Target, an ABM domain-containing protein from bacteria: MIAVIFEVYPAAGREALYLDHAAALRPQLEQIEGFISVERFQSLTDPLKLLSLSFFTDEAAVARWRAVSDHQAAQSAGRNGVFDGYRLRVAHVLRDYGKDDRVQAPQP

Starting design, an 87-residue minibinder: GLDEAEEAIKATFRLWVKGPKADKAVKKLFDKARKAAKKGKSKKDAKAAVKEVLVKSMETEPEFKKYRLALLLTAYQYLFGGGSSNQ

Predicted structure:
């Protein structure tokens, strides 16, 4: 399982445009083989900062999604500067467990 | 629906603005959005009218502008996102 951790500052005055773009791409993302989930979170301490957290089965799924998103960005050459800043981390998920799903939880 | 979204946007706004002030501002905004929705000739037109009111107010009005990303994100989650969890 791969986590894609995207910390972003959408460009001031273009926040709705960013969200419209994300919504328009959502059906394509959901069709990516190996896509698991995506959710966006608002920072509690910085009202201009957002986290986009997504999960994929493997790096091949992430690469398929990147190809779709890069193609869309290339066709929309006038969308340069959509972000005031960002940082992207791609991480291997070592353990995946919850309150009730303990199979992968660390031993006490 | 609009009632669920209003409550969610109130909860979001309370993160930075005192509860009574946040609630009053959001109620006023949603009353305006509901009036715009009633002028729509179709469900699609009503939804578009609501989006226009909410987006314009959140991005431009002094009382919302500082927190516009959080408010817009909440509105898209409940009203305008394709593949909403409420579908």

The site spanned a target helix carrying Glu15, Ala16, Leu19 and Asp20, strands carrying Arg40, Gln42 and Leu50, and the loop from Ser43 to Leu48. The binder's fourth helix lay across it, with the first helix against the loop and the third against the target helix. All structures and binding effects here were computed, not measured, and may be mistaken.

## Mutant 1: L69A

Binder Leu69, in the fourth helix, rested against target Pro10, Glu15, Leu48 and Lys49. Much tighter binding was computed for L69A, which became the incumbent. Ala69 sat against target Leu48 and Leu50, while binder Trp16 gained contact with target Thr45 and Asp46. Hydrogen bonds to target Gln42 and Leu44 were lost, but the smaller side chain probably let the helix seat better.

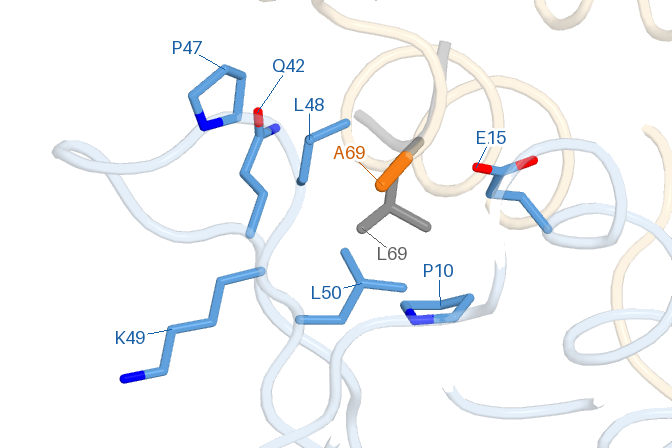
L69A near target Pro10, Glu15, Leu48 and Leu50, with the old side chain gray, the new one orange and target residues blue. The close-ups each come from a single predicted structure, whose polar contacts are dashed; only those that persist from model to model count as bonds in the text.

## Mutant 2: T12V

Binder Thr12, in the first helix, only grazed target Gln42. The predicted interaction suffered with T12V, and the incumbent stayed. Valine grazed the same residue, so the contacts did not explain the loss.

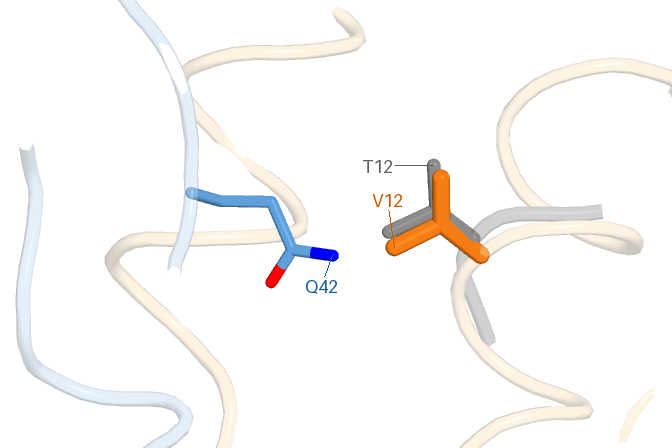
T12V beside target Gln42.

## Mutant 3: E59Q/R68A/N86K

Binder Glu59, in the third helix, hydrogen-bonded to the target backbone at Glu15 and Ala16, close to Glu15's negative charge. Binder Arg68 formed a salt bridge with that glutamate and touched target Ala12 and Leu48; Asn86, in the binder's tail, had no lasting contact. E59Q/R68A/N86K was predicted to bind more tightly than the incumbent, and all three changes were carried forward.

Gln59 kept the backbone bonds, added one to target Gly13 and touched target Arg14. Ala68 still met target Glu15, and Lys86 stayed free. Relief of charge repulsion may have outweighed the lost salt bridge, though no change was tested alone.

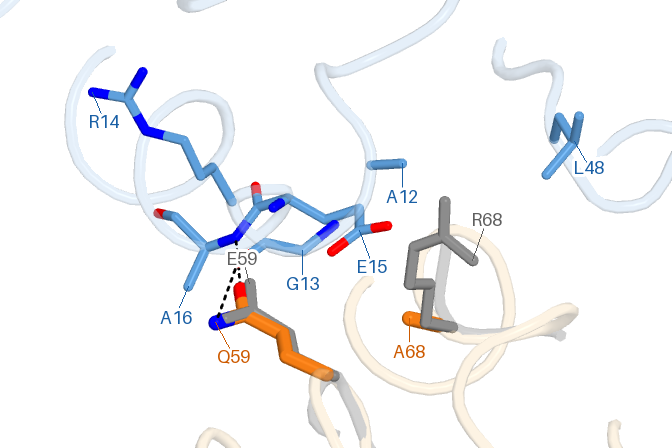
E59Q and R68A with target Ala12 through Ala16 and Leu48.

## Mutant 4: A69F

Binder Ala69 now touched only target Leu50. Incorporating A69F sharply reduced predicted affinity. The ring reached target Pro10, Glu15, Tyr18 and Leu19 as well, but the binder shifted and its Trp16 left target Thr45 and Asp46. As with the original leucine, bulk here seemed to prevent good seating despite the extra contacts.

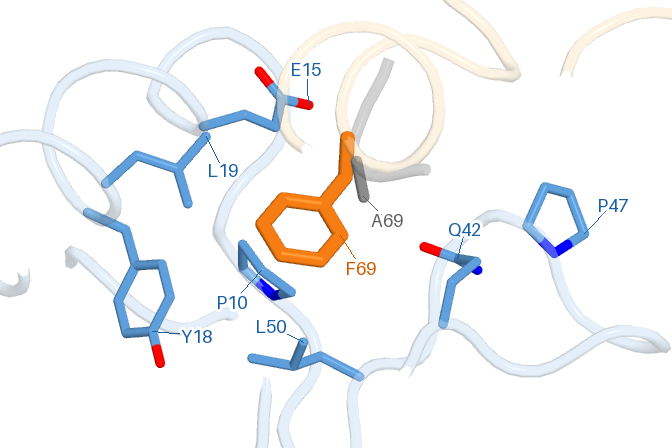
A69F among target Pro10, Glu15, Tyr18, Leu19 and Leu50.

## Mutant 5: W16R

Binder Trp16 lay along the target loop from Ser43 to Pro47. Weaker binding was computed for W16R. Arginine hydrogen-bonded to target Gln42 and the backbone of Ser43 and Leu44, but packed against only Leu44 and Pro47. Polar bonds, which compete with water, apparently could not replace the broad indole surface.

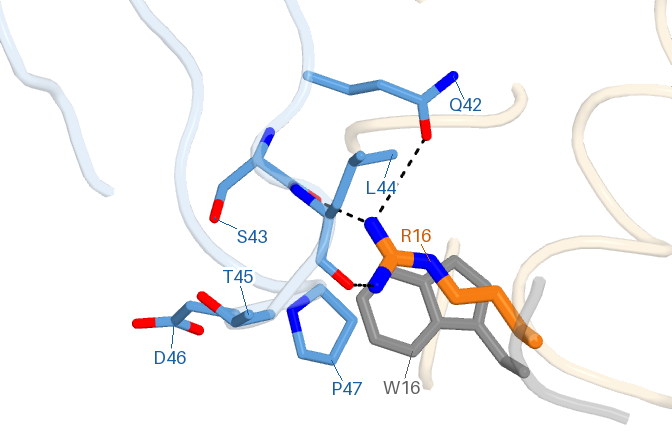
W16R along target Gln42 through Pro47.

## Mutant 6: A68F/A69L/Y76D

In the binder's fourth helix, Ala68 touched target Glu15, Ala69 touched target Leu50, and Tyr76 lay on target Leu19 while hydrogen-bonding to the neighboring Asp20. The modelled interaction suffered badly with A68F/A69L/Y76D. No reliable placement emerged, leaving the new contacts unknown. Crowding at positions 68 and 69 and an acid facing target Asp20 were both plausible causes.

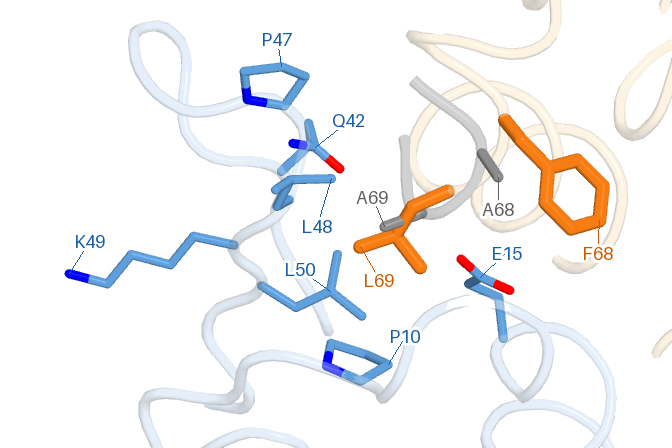
A69L and A68F with target Pro10, Glu15, Leu48 and Leu50.

## Mutant 7: W16L/K66F/Y76F

Binder Trp16 covered the target loop, binder Lys66 skimmed its Pro47 and Leu48, and binder Tyr76 hydrogen-bonded to target Asp20. W16L/K66F/Y76F was predicted to bind far less tightly than the incumbent. Phe66 settled on target Pro47 and Leu48, but Leu16 reached only target Leu44 and Pro47, and Phe76 kept its packing without the hydrogen bond. Reduced loop coverage, the missing hydroxyl or both may have been responsible.

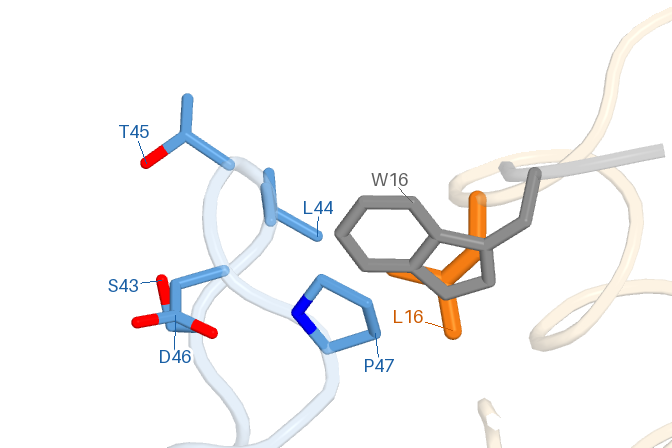
W16L along target Ser43 through Pro47.

## Mutant 8: Q87F

Gln87, the binder's C-terminal residue, had no stable hold on the target. Incorporating Q87F boosted predicted affinity, and this mutant became the incumbent. Phe87 nestled against target Leu19, Ala22, Ala23 and Arg40, and its backbone hydrogen-bonded to that of Arg40. The ring probably anchored a loose tail on a largely nonpolar patch between helix and strand.

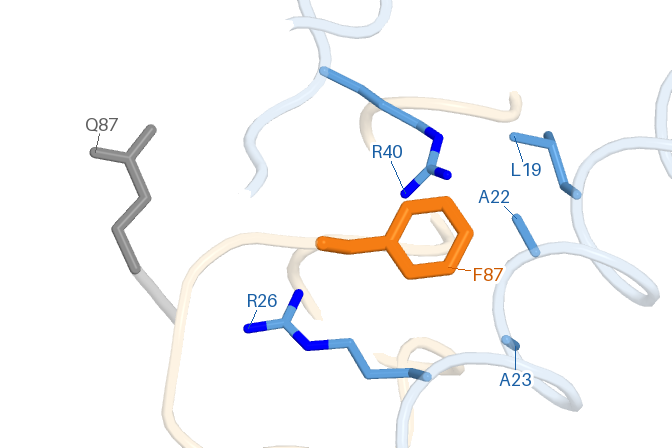
Q87F with target Leu19, Ala22, Ala23, Arg26 and Arg40, the old binder laid onto the new pose.

## Mutant 9: Y67V

Binder Tyr67, in the loop before the fourth helix, leaned on target Pro47. The predicted interaction suffered with Y67V. Valine still touched the proline, but contacts elsewhere with target Arg14, Leu44 and Leu48 lapsed. Aromatic rings stack well on proline, and a short branched side chain was probably a poorer partner.

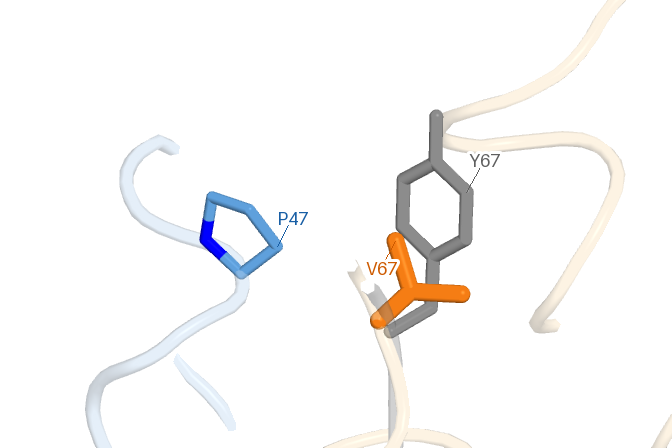
Y67V beside target Pro47.

## Mutant 10: L15K/V55A/L73F

Binder Leu15 touched target Leu44, binder Val55 touched target Ala16, and binder Leu73 lay across target Arg40, Phe41, Gln42 and Leu50. L15K/V55A/L73F was modelled as binding less tightly than the incumbent. Lys15 and Phe73 kept the same partners, Ala55 nearly lost its own, and binder Gln77 no longer hydrogen-bonded to the target's Arg40 backbone. Thinner packing at 55 or added bulk at 73 could have contributed.

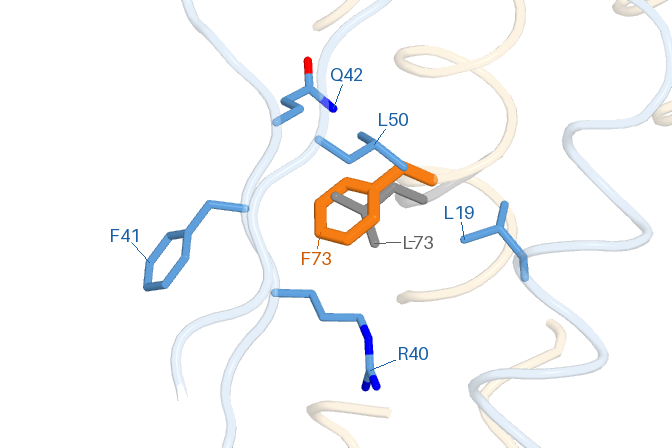
L73F with target Leu19, Arg40, Phe41, Gln42 and Leu50.

## Mutant 11: K66R/L72P/F87L

Binder Lys66 skimmed the target loop, binder Leu72 brushed target Glu15, Ala16 and Leu19, and binder Phe87 occupied the patch by target Ala22. Much weaker binding was computed for K66R/L72P/F87L, and the binder could not be placed with confidence. Proline may have disrupted the fourth helix, although its effect could not be separated from the other changes.

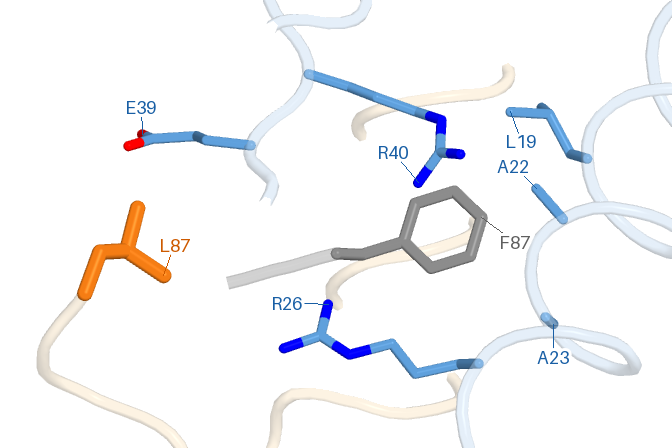
F87L near target Leu19, Ala22, Ala23 and Arg40, the mutant laid onto the earlier design's pose.

## Mutant 12: P20D

Binder Pro20, in the second helix, made no persistent contact. The predicted interaction was essentially unaffected by P20D, and the incumbent was retained. The aspartate also stayed clear of the target, which probably explained the tolerance, although binder Leu15 slipped off target Leu44.

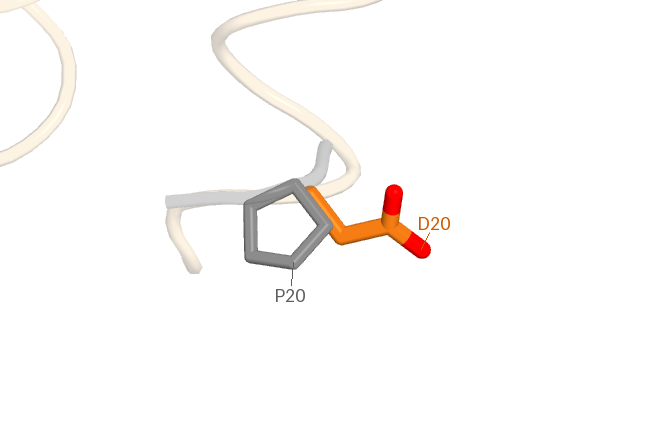
P20D, with no target residue close enough to draw.

## Mutant 13: A70L/Y76Q/F80W

Along the binder's fourth helix, Ala70 touched target Gln42, Tyr76 engaged target Leu19 and Asp20, and Phe80 grazed target Ala23. Incorporating A70L/Y76Q/F80W greatly reduced predicted affinity. Leu70 added contact with target Pro47 and a backbone hydrogen bond to target Gln42, while Trp80 merely brushed target Asp20. Gln76 bonded to the target's Leu19 backbone but lost the tyrosine's packing and Asp20 bond, a likely though unisolated cost.

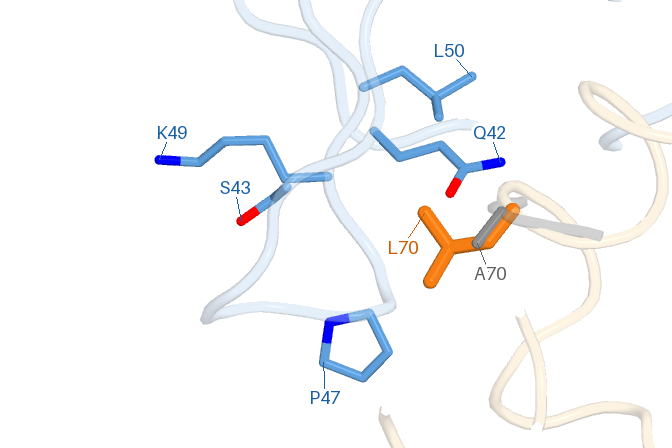
A70L with target Gln42, Ser43, Pro47, Lys49 and Leu50.

## Mutant 14: W16I/K65Y/A69F

Binder Trp16 covered target Leu44 through Pro47, binder Lys65 grazed target Glu15, and binder Ala69 met target Leu48 and Leu50. W16I/K65Y/A69F was predicted to bind far less tightly than the incumbent. Neither Ile16 nor Tyr65 held a steady contact, and Phe69 again reached target Pro10, Glu15 and Tyr18. The mutant appeared to combine an uncovered loop with crowding at 69.

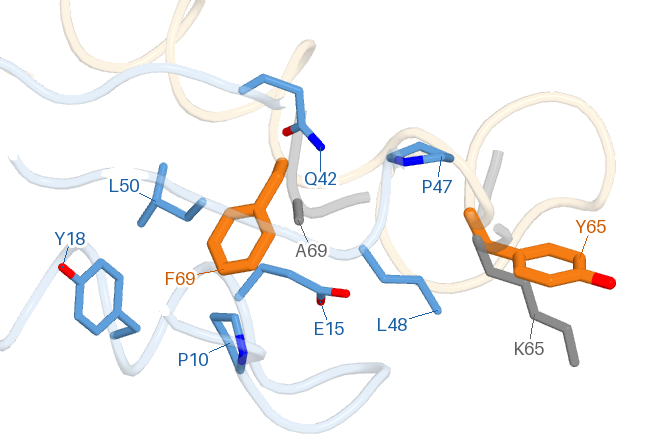
A69F and K65Y with target Pro10, Glu15, Tyr18 and Leu50.

## Mutant 15: L15A/K51N/L72F

Binder Leu15 touched target Leu44, binder Lys51 formed a salt bridge with target Asp20, and binder Leu72 lightly met the target helix. Far weaker binding was computed for L15A/K51N/L72F. Without a trustworthy pose, the cause remained conjecture: lost packing, a lost charge pair or an oversized ring at 72.

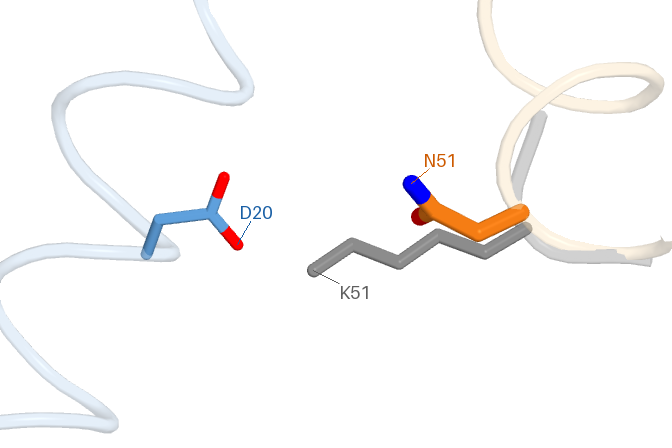
K51N beside target Asp20, the mutant laid onto the earlier design's pose.

## Mutant 16: A69F/Q77N/S85D

Binder Ala69 sat on target Leu48 and Leu50, binder Gln77 hydrogen-bonded to the target's Arg40 backbone, and binder Ser85 had no regular partner. The predicted interaction suffered heavily with A69F/Q77N/S85D. Phe69 again extended to target Pro10 and Tyr18, neither Asn77 nor Asp85 held a contact, and binder Phe87 left target Leu19. A69F had been damaging alone, and the shorter amide at 77 may have compounded it.

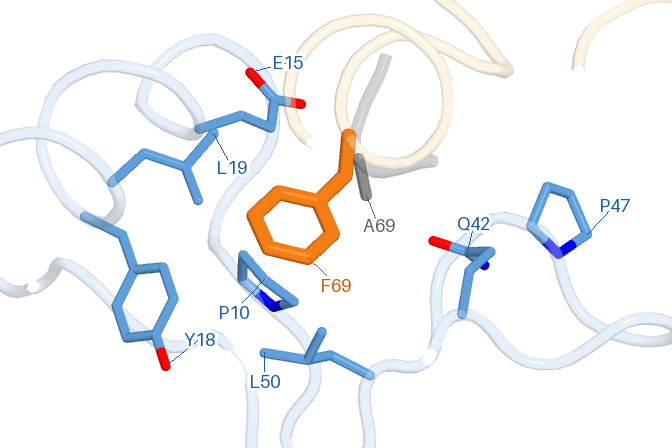
A69F with target Pro10, Glu15, Tyr18, Leu19 and Leu50.

## Mutant 17: A69V/Y76E/F80R

Binder Ala69 touched target Leu48 and Leu50, binder Tyr76 held target Leu19 and Asp20, and binder Phe80 skimmed target Ala23. Incorporating A69V/Y76E/F80R was expected to reduce affinity steeply. Val69 added contact with target Pro10 and Glu15, Glu76 scarcely reached the target, and Arg80 found no partner. Even valine may have been too large, and target Asp20 may have repelled the glutamate.

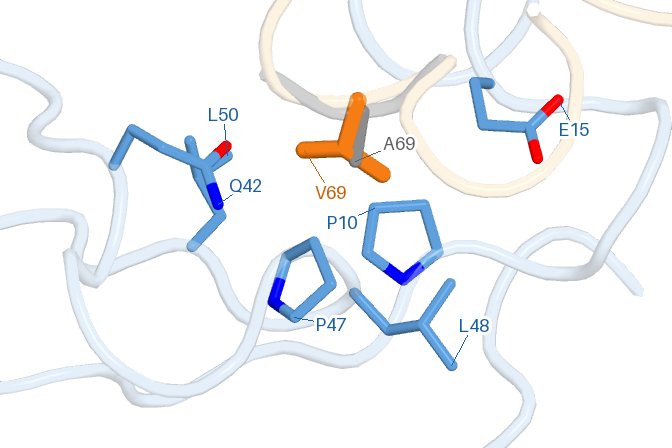
A69V among target Pro10, Glu15, Leu48 and Leu50.

## Mutant 18: Q59G/A69F/L73A

Binder Gln59 bonded to the target backbone at Gly13, Glu15 and Ala16, while binder Ala69 and Leu73 shared target Leu50, with Leu73 also covering target Arg40 through Gln42. Q59G/A69F/L73A was predicted to bind much less tightly than the incumbent. Gly59 lost contact, Ala73 touched only target Leu19 and Leu50, and Phe69 reached as far as target Val8. Lost hydrogen bonds and strand packing probably added to the crowding at 69.

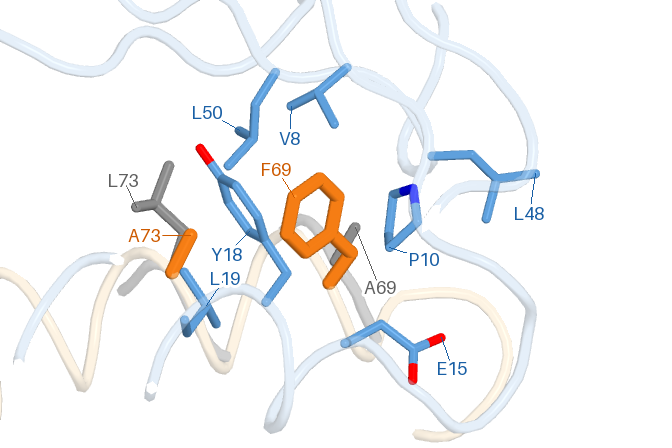
A69F and L73A with target Val8, Pro10, Tyr18, Leu19 and Leu50.

## The resulting design

The best design was mutant 8, which carried E59Q/R68A/L69A/N86K/Q87F and was predicted to bind far more tightly than the start. Its interface was modelled with confidence and included a contact between binder Lys86 and target Glu39.

Final sequence: GLDEAEEAIKATFRLWVKGPKADKAVKKLFDKARKAAKKGKSKKDAKAAVKEVLVKSMQTEPEFKKYAAALLLTAYQYLFGGGSSKF

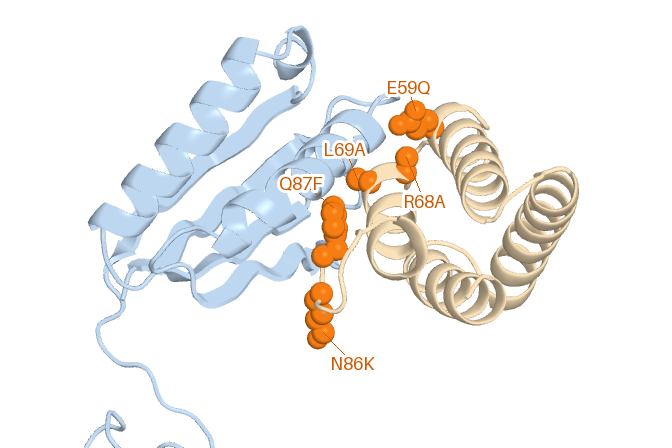
The final complex, with the target pale blue, the binder pale orange and side chains that differ from the start as orange spheres.

## What the target wanted

The clearest lessons came from single changes. The predictions favored alanine at binder position 69, against target Leu48 and Leu50, and aromatic residues around it: Trp16 over the target's Leu44 to Pro47 loop, Tyr67 on target Pro47, and Phe87 between the target helix and Arg40.

Combined changes gave weaker evidence for the rest. They favored neutral Gln59 against the backbone near target Glu15, Leu73 across the target strands, Gln77 reaching the target's Arg40 backbone, and Lys51 and Tyr76 paired with target Asp20. Every replacement of binder Tyr76 fared much worse, but always alongside other changes. The salt bridge from binder Arg68 was dispensable in the combination tried.

The predictions argued against bulk at binder position 69 and against giving up the rings at 16 or 67. More tentatively, they disfavored acids facing target Glu15 or Asp20, and proline in the binder's fourth helix. Above all, they favored keeping position 69 small enough for the surrounding side chains to settle on the target, even when a larger residue made more contacts of its own.